# Reading mutations in an antibody against Lactobacillus thioredoxin

The target is a thioredoxin from Lactobacillus. The site in question spans a stretch of strand, a neighbouring helix and the adjoining loops.

Target sequence: MIKNSLNTIPDNAVLYFDNDWCAQCYGETNVVKDFTQIVGDVVPFYEINVNEKPELAQKFEVWSAPSIVLIKNGKKVDQFSKFLNFNQFKTLFNYYFSSLKSKEVKEHAR

Starting antibody Fv: VH: QVQLQESGPGLVKPSETLSLTCTVSGFSISELTWHWVRQAPGKGLEWLGVIVGGEDKEYNTPFTSRLTISVDTSKNQFSLKLSSVTAADTAVYYCARVNEHALQHWGQGTLVTVSS VL: EIVLTQSPDFQSVTPKEKVTITCRASQSVDDGLHWYQQKPDQSPKLLIKHASTLQSGIPSRFSGSGSGTDFTLTINSLEAEDAATYYCQQYYTFPATFGQGTKLEIK

Structure prediction before any mutation:
């Protein structure tokens, strides 16, 4: 389930930043939705609109949309300021969150 | 702007421990993903290990028994220790920072010679 | 461990010619392959991310292509300053690995 409100930085999270006028964000939103259905709620996914929450975009040094920020151990570990297709997203997710692998996450993210 | 700089002794005796430090500016060392890579003279690049978010570490298989990567957040540094060195460990050692899953920023490199 | 094999190991090249360097992975890395340029006595410099994304400040004569196991770095109209060693690298899965390098020299 994708969350729309980030109050505290969780230990592990995926932050998806979009904006109101982003052509590629339509496709990226669909990729994120499809991927979260596979991995479930093991790692929380947040959708953050840069126009509505400019302070969060600044905090994570997000200057464009779509952007993906990866949080591990409460810290930003990497970010991507580009469109990610499903396979790219799966590969990057598995790389950074493999220490959180459950049987469920590994089977669905194949 | 991100800058990385390796420092440490340029000469280490065989069987001793090679110890290097990477000083980082522009970002907190407790964030992002940081690598050590080395290059023996006239040879290719060899990946040594990574620290992720200042906590999670992975080492290349040949080095798992000899290599330690550590962090000093107060100095914004991460360090490499390689024990029981031989002449085969003579190399230029680089630290590097990941961006978008690639090694975007590299230090200048420091030559470490292992010699009796 | 994913082995990356580059071809050729060495090439002597005339300025303004097209140069092609290949990198083959022992198993699929999707587009998780990157290219670096290293000039003598310098640190490596990232040229291309994710097989084909040219980095800011890199001349447009450089391009990358491929996915899966076969990748190509192309230099259209080689310039003298392009004399360097080029490395492919995968960071698709642990451990990260580099190709053995391709050295380009100017005739």
């Amino acid at each position: 389930m994708i969350k729309n409100s980030l109050n505290t930085i969780p230990d592990n999270a995926v932050l998806y930043f979009d904006n109101d006028w982003c052509a590629q964000c339509y496709g990226e939103t669909n990729v994120v939705k499809d991927f979260t259905q596979i991995v479930g709620d093991v790692v929380p996914f947040y959708e953050i609109n840069v126009n509505e929450k400019p302070e969060l975009a600044q905090k994570f040094e997000v200057w464009s949309a779509p952007s993906i920020v990866l949080i591990k151990n409460g810290k930003k570990v990497d970010q991507f300021s580009k469109f990610l297709n499903f396979n790219q997203f799966k590969t990057l997710f598995n790389y950074y969150f493999s220490s959180l692998k459950s049987k469920e996450v590994k089977e669905h993210a194949r | 702007q991100v800058q990385l700089q390796e420092s440490g002794p340029g000469l280490v005796k065989p069987s001793e421990t090679l110890s290097l430090t990477c000083t980082v500016s522009g970002f907190s060392i407790s964030e992002l993903t940081w690598h050590w890579v080395r290059q023996a003279p006239g040879k290719g690049l060899e990946w040594l290990g990574v620290i992720v978010g200042g906590e999670d570490k992975e080492y290349n298989t040949p080095f798992t028994s000899r290599l330690t990567i550590s962090v000093d957040t107060s100095k914004n540094q991460f360090s490499l220790k390689l024990s029981s060195v031989t002449a085969a460990d003579t190399a230029v050692y680089y630290c590097a920072r990941v961006n978008e899953h690639a090694l975007q920023h590299w230090g200048q490199g420091t030559l470490v010679t292992v010699s009796s | 461990e994913i082995v990356l094999t580059q071809s050729p190991d060495f090439q002597s090249v005339t300025p303004k010619e097209k140069v092609t360097i290949t990198c083959r992975a022992s198993q699929s890395v999707d587009d998780g392959l990157h290219w670096y340029q290293q000039k003598p006595d310098q640190s490596p410099k990232l040229l291309i991310k994710h097989a084909s994304t040219l980095q800011s400040g890199i001349p447009s004569r450089f391009s990358g292509s491929g996915s899966g196991t076969d990748f190509t770095l192309t230099i259209n109209s080689l310039e003298a300053e392009d004399a360097a060693t080029y490395y492919c690298q995968q960071y698709y899965t642990f451990p990260a690995t580099f190709g053995q390098g391709t050295k380009l020299e100017i005739k």

Numbering is sequential along each chain. Antibody residues are marked heavy or light, and all others belong to the target. Every structure and binding outcome here is computed rather than measured. Each mutant is built on the best design so far and compared with it.

## Heavy E100->R

Q: Is the heavy E100->R mutant predicted to be a stronger binder?

A: No, it is predicted to be far weaker. This CDR-H3 glutamate rests against target F80, makes a backbone hydrogen bond to D78 and hydrogen-bonds to the backbone of S81. The mutant cannot be placed reliably, so blaming the reversed charge or longer side chain is only an inference.

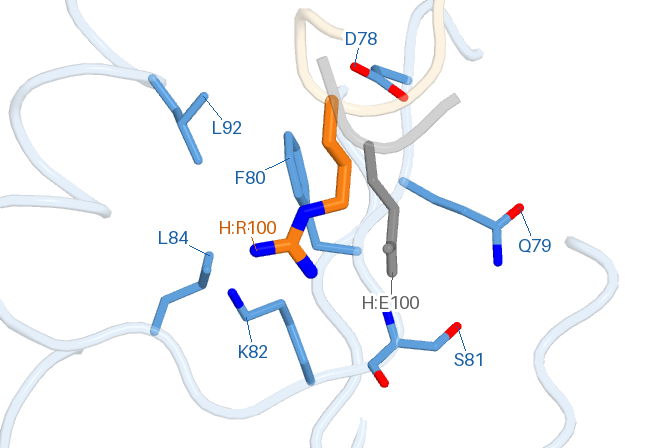
Heavy E100->R overlaid on the earlier pose, with the old side chain gray, the new one orange and target residues including D78, F80 and S81 blue. Throughout, dashed lines are the polar contacts of just the one model drawn; the description keeps to bonds found in a majority of the models.

## Heavy E100->M

Q: Is the modelled effect of heavy E100->M on affinity enhancing, neutral or detrimental?

A: Strongly detrimental in the model, again with no dependable pose. Methionine is uncharged, which suggests that losing the glutamate's polar end near target S81 is costly even without a charge reversal.

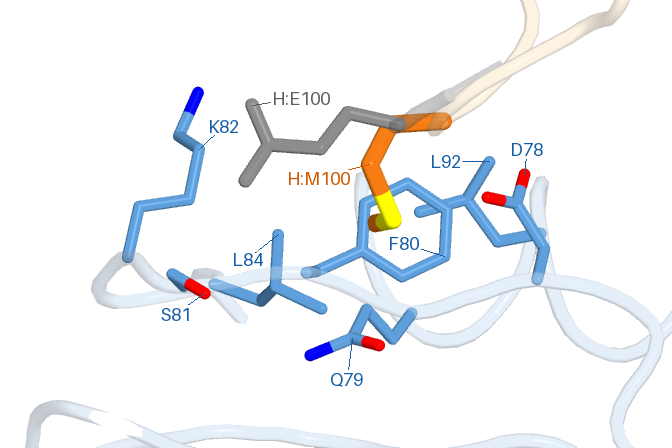
Heavy E100->M overlaid on the earlier pose, near target F80, S81 and K82.

## Light D30->S

Q: What does light D30->S do to the computed strength of the complex?

A: It is predicted to weaken it greatly. The CDR-L1 aspartate only grazes target N87 and T91, and serine makes no lasting contact. So small a change does not explain the result.

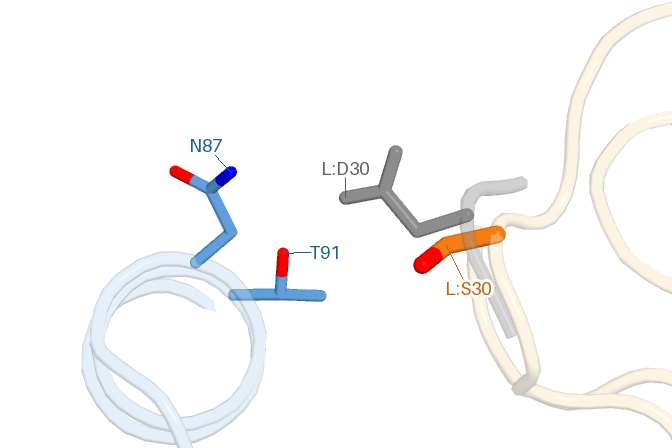
Light D30->S beside target N87 and T91.

## Heavy H101->M

Q: How would predicted binding shift with heavy H101->M?

A: It is expected to strengthen, and the mutation is carried forward. Methionine keeps the histidine's backbone hydrogen bond to target D78 and its packing against F80, L92, Y95 and Y96, and also reaches T91. A flexible, nonpolar side chain plausibly fits this largely hydrophobic patch better than a polar ring.

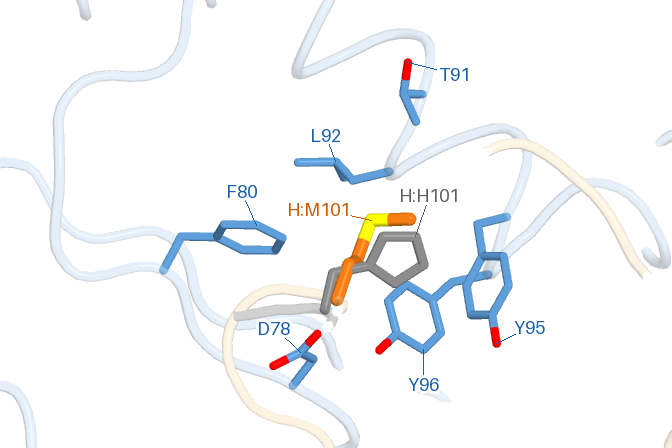
Heavy H101->M among target F80, T91, L92, Y95 and Y96.

## Heavy T33->S/G53->K

Q: Is heavy T33->S/G53->K a gain, a loss or neutral for predicted binding?

A: A large predicted loss. Heavy T33 hydrogen-bonds to the backbone of target V77, while heavy G53 brushes K75 and V77. The mutant has no trustworthy pose. The new lysine may crowd the strand or repel K75, but neither mutation is tested alone.

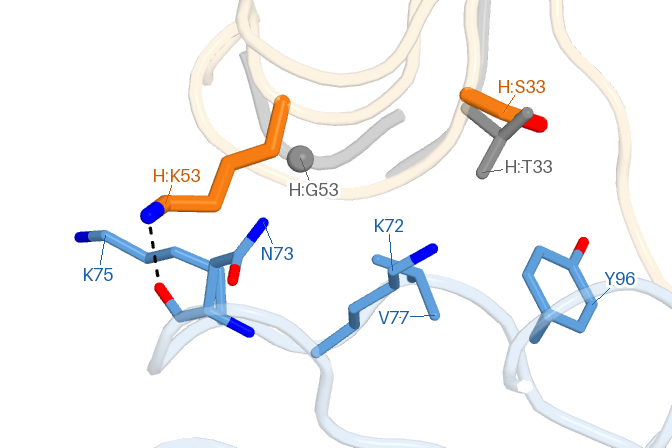
Heavy T33->S/G53->K near target K72, K75 and V77.

## Heavy L32->A

Q: Is the heavy L32->A mutant expected to bind more strongly?

A: No, it is predicted to be weaker. The CDR-H1 leucine lies against target K76, and their backbones share a hydrogen bond. Alanine only skims K76 and V77. Losing the backbone pairing may be the cost, and a new contact between heavy S30 and target K75 apparently does not make up for it.

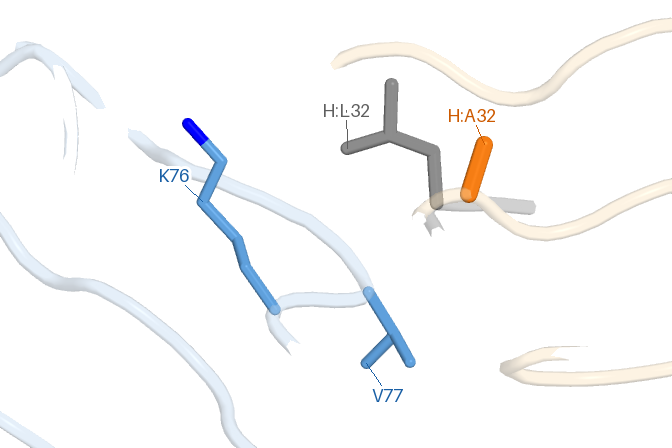
Heavy L32->A beside target K76 and V77.

## Light F94->W

Q: How would you classify light F94->W for modelled affinity: enhancing, neutral or detrimental?

A: Neutral in the model, so phenylalanine stays. Either ring at this CDR-L3 position sits against target Y95, and the larger one finds no further partner. Heavy T33 gains a backbone-to-backbone hydrogen bond with target V77, to no evident benefit.

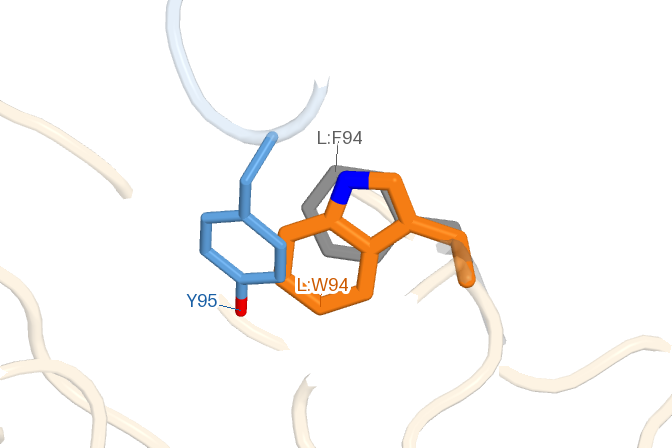
Light F94->W beside target Y95.

## Heavy D56->R

Q: What does heavy D56->R do to the predicted strength of the complex?

A: It weakens the modelled complex. The CDR-H2 aspartate forms a salt bridge with target K72 and a hydrogen bond to N73. Arginine loses both and puts a positive charge beside K72, which probably outweighs its new hydrogen bond to the backbone of Y96.

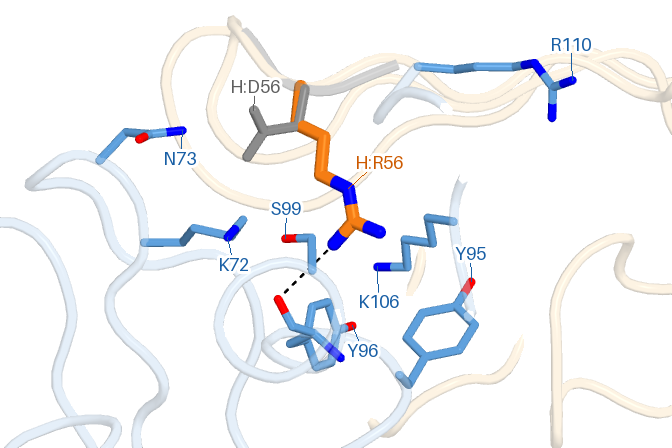
Heavy D56->R with target K72, N73 and Y96.

## Heavy E100->D/light D30->N

Q: How would computed binding shift if the antibody took on heavy E100->D/light D30->N?

A: It is expected to weaken. The shorter heavy D100 keeps the contacts with target D78 and F80, but trades the hydrogen bond to S81 for a salt bridge with K82. Light D30 forms a salt bridge with target K90 in the best design so far, and neutral asparagine loses it. Either change could be responsible.

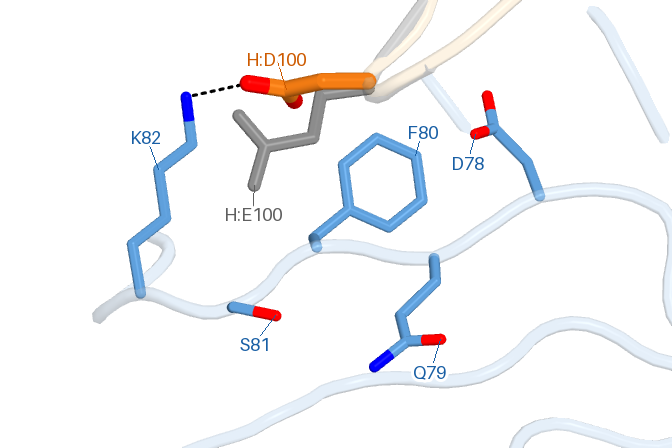
Heavy E100->D with target D78, F80, S81 and K82.

## Heavy L32->F/M101->W

Q: Would you label heavy L32->F/M101->W a predicted gain, loss or neutral change?

A: A large predicted loss. Heavy F32 retains the leucine's contacts with target K76. Heavy W101 holds D78, F80 and L92 but loses T91, Y95 and Y96. Tryptophan may be too bulky for the patch, though the pair does not isolate its effect.

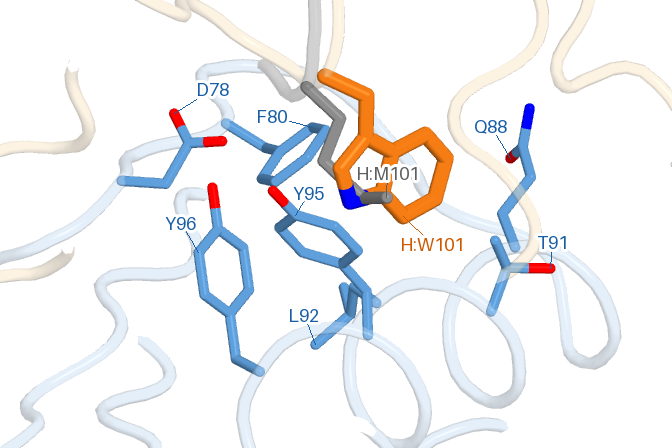
Heavy M101->W among target F80, T91, L92, Y95 and Y96.

## Heavy L32->M/T33->H

Q: Is heavy L32->M/T33->H a stronger binder in the model?

A: No, its predicted binding is weaker. Heavy M32 keeps hold of target K76 and adds D78, while heavy H33 leaves the V77 backbone for Y96. Elsewhere, heavy D56 loses its hydrogen bond to N73 and heavy M101 its bond to D78, although light D31 gains a salt bridge with K82. These scattered changes suggest that the interface shifts.

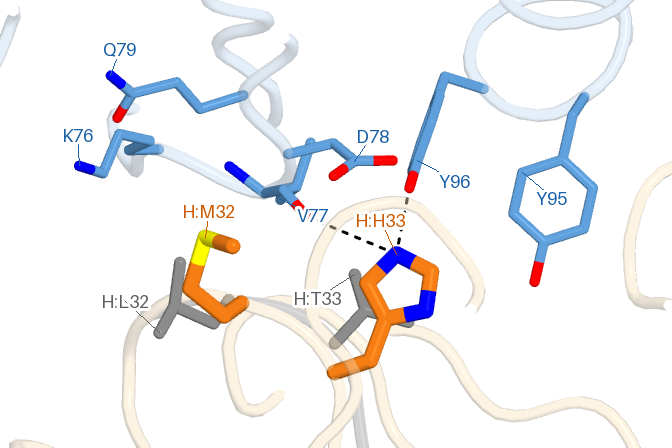
Heavy L32->M/T33->H with target K76, V77, D78 and Y96.

## Heavy L32->I

Q: Is heavy L32->I enhancing, neutral or detrimental to computed affinity?

A: It is predicted to be neutral and is not kept. Isoleucine preserves both the packing and the backbone bond with target K76, as suits so similar a residue. Heavy T33 gains a backbone pairing with V77, while heavy E31 loses touch with K75.

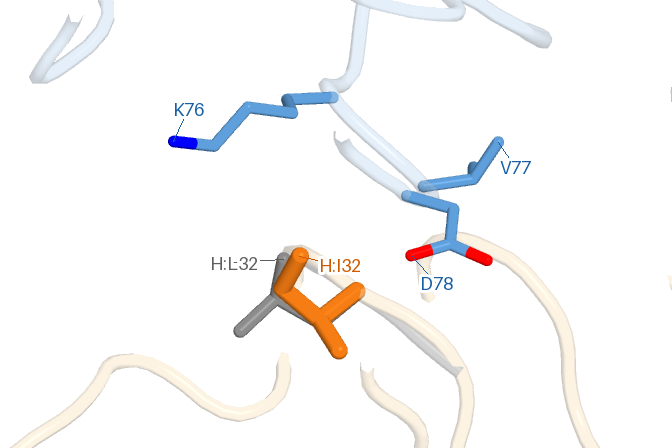
Heavy L32->I beside target K76, V77 and D78.

## Light G32->F

Q: What does light G32->F do to the strength of the modelled complex?

A: It is predicted to strengthen it, and joins heavy M101 in the best design so far. The CDR-L1 glycine has no consistent contact, whereas phenylalanine lies against target F80, Q88 and T91. The ring probably fills unused space at the edge of the hydrophobic patch. Light D31 stops packing against Q88, and heavy T33 gains the backbone pairing with V77.

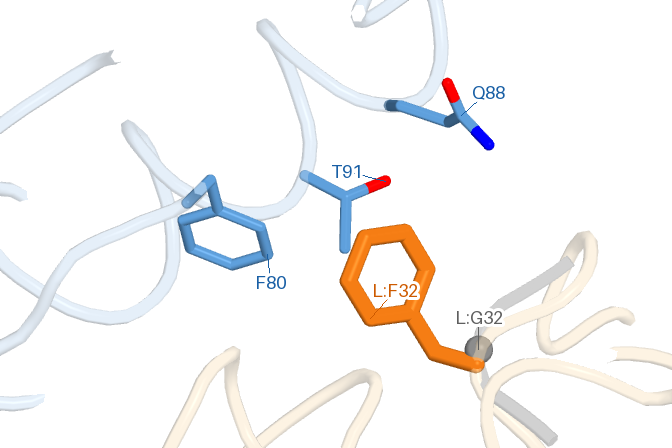
Light G32->F with target F80, Q88 and T91.

## Heavy T33->L

Q: How would predicted binding change with heavy T33->L?

A: It is expected to weaken sharply. Leucine gives up the threonine's hydrogen bonding to target V77 and leans on Y95 and Y96 instead. At target K82, light H50 loses a hydrogen bond as light D31 gains a salt bridge. Nonpolar bulk seems a poor substitute for a hydroxyl that can engage the strand.

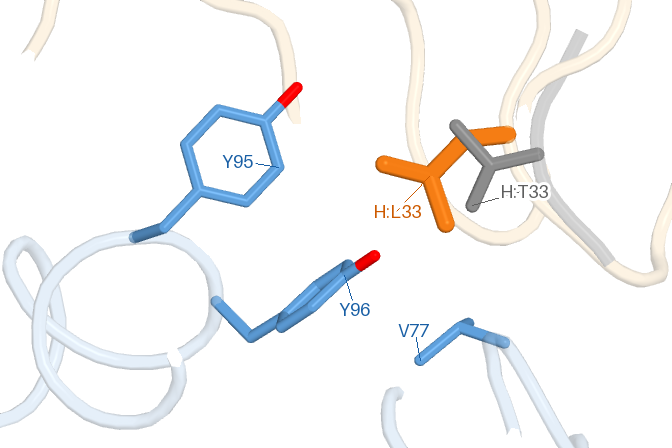
Heavy T33->L with target V77, Y95 and Y96.

## Heavy D56->H

Q: Is heavy D56->H a gain, a loss or neutral for modelled binding?

A: A large loss in the model. Histidine still touches target K72 but lacks the salt bridge and the hydrogen bond to N73. New hydrogen bonds from heavy H35 to Y95 and from heavy E55 to N73 do not compensate. As with arginine, the likely problem is the missing negative charge.

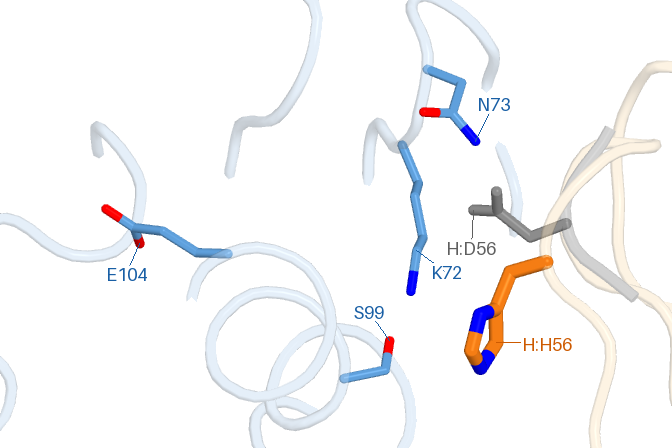
Heavy D56->H near target K72 and N73.

## Heavy L32->G/light Y91->S

Q: Is heavy L32->G/light Y91->S predicted to be a stronger binder?

A: Yes, it is predicted to be stronger, and both mutations are kept. Heavy G32 loses the packing against target K76 but, unlike alanine, retains the backbone bond. Light S91 hardly reaches Y95, where the tyrosine rested. Target K82 gains a salt bridge from light D31 and packing from light H50, while heavy T33 loses its backbone pairing with V77. Smaller residues may let the antibody settle differently, but neither mutation can be credited alone.

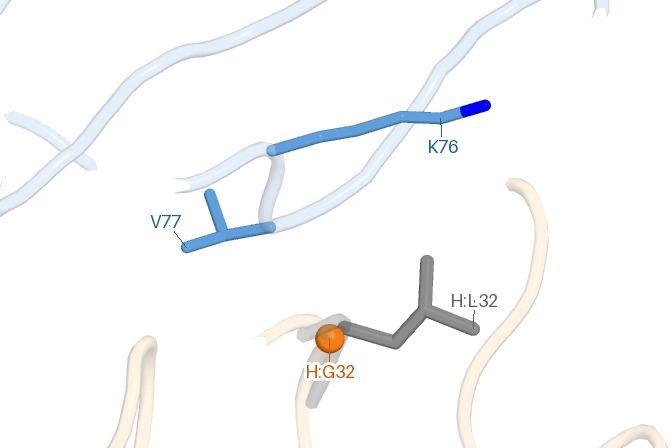
Heavy L32->G beside target K76 and V77.

## The resulting design

The best design overall carries heavy L32->G/H101->M and light G32->F/Y91->S. It is predicted to bind far better than the start, with a confidently modelled interface.

Final sequence: VH: QVQLQESGPGLVKPSETLSLTCTVSGFSISEGTWHWVRQAPGKGLEWLGVIVGGEDKEYNTPFTSRLTISVDTSKNQFSLKLSSVTAADTAVYYCARVNEMALQHWGQGTLVTVSS VL: EIVLTQSPDFQSVTPKEKVTITCRASQSVDDFLHWYQQKPDQSPKLLIKHASTLQSGIPSRFSGSGSGTDFTLTINSLEAEDAATYYCQQSYTFPATFGQGTKLEIK

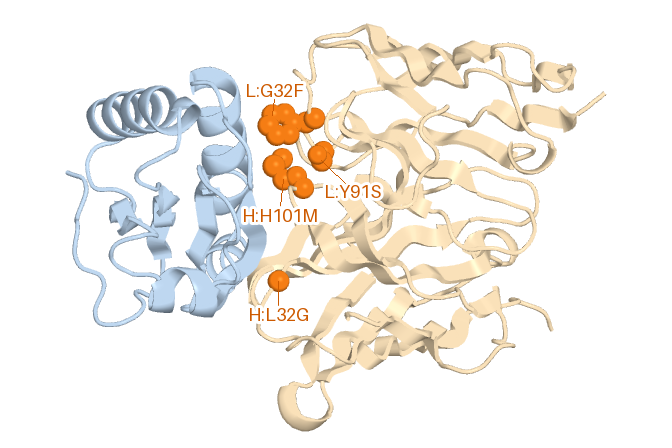
The whole final complex, with the target pale blue, the antibody pale orange and side chains that differ from the start as orange spheres.

## What this target wants from a binder

On the hydrophobic patch between target F80 and the helix, the predictions favor flexible methionine at heavy 101 and an aromatic ring at light 32. At light 94, phenylalanine and tryptophan serve about equally.

Along the strand and its loops, they favor specific polar partners: aspartate at heavy 56 for target K72 and N73, threonine at heavy 33 for the V77 backbone, and glutamate at heavy 100 for the S81 backbone. At heavy 32, backbone pairing with K76 appears to matter more than side-chain size, and glycine does well together with serine at light 91. Aspartate is also preferred at light 30, for less clear reasons.

The predictions argue against removing these acidic residues, placing a positive charge beside target K72, or using alanine at heavy 32 or a bulky residue at heavy 33. Lysine at heavy 53 and tryptophan at heavy 101 are also suspect, though each appears only alongside another mutation.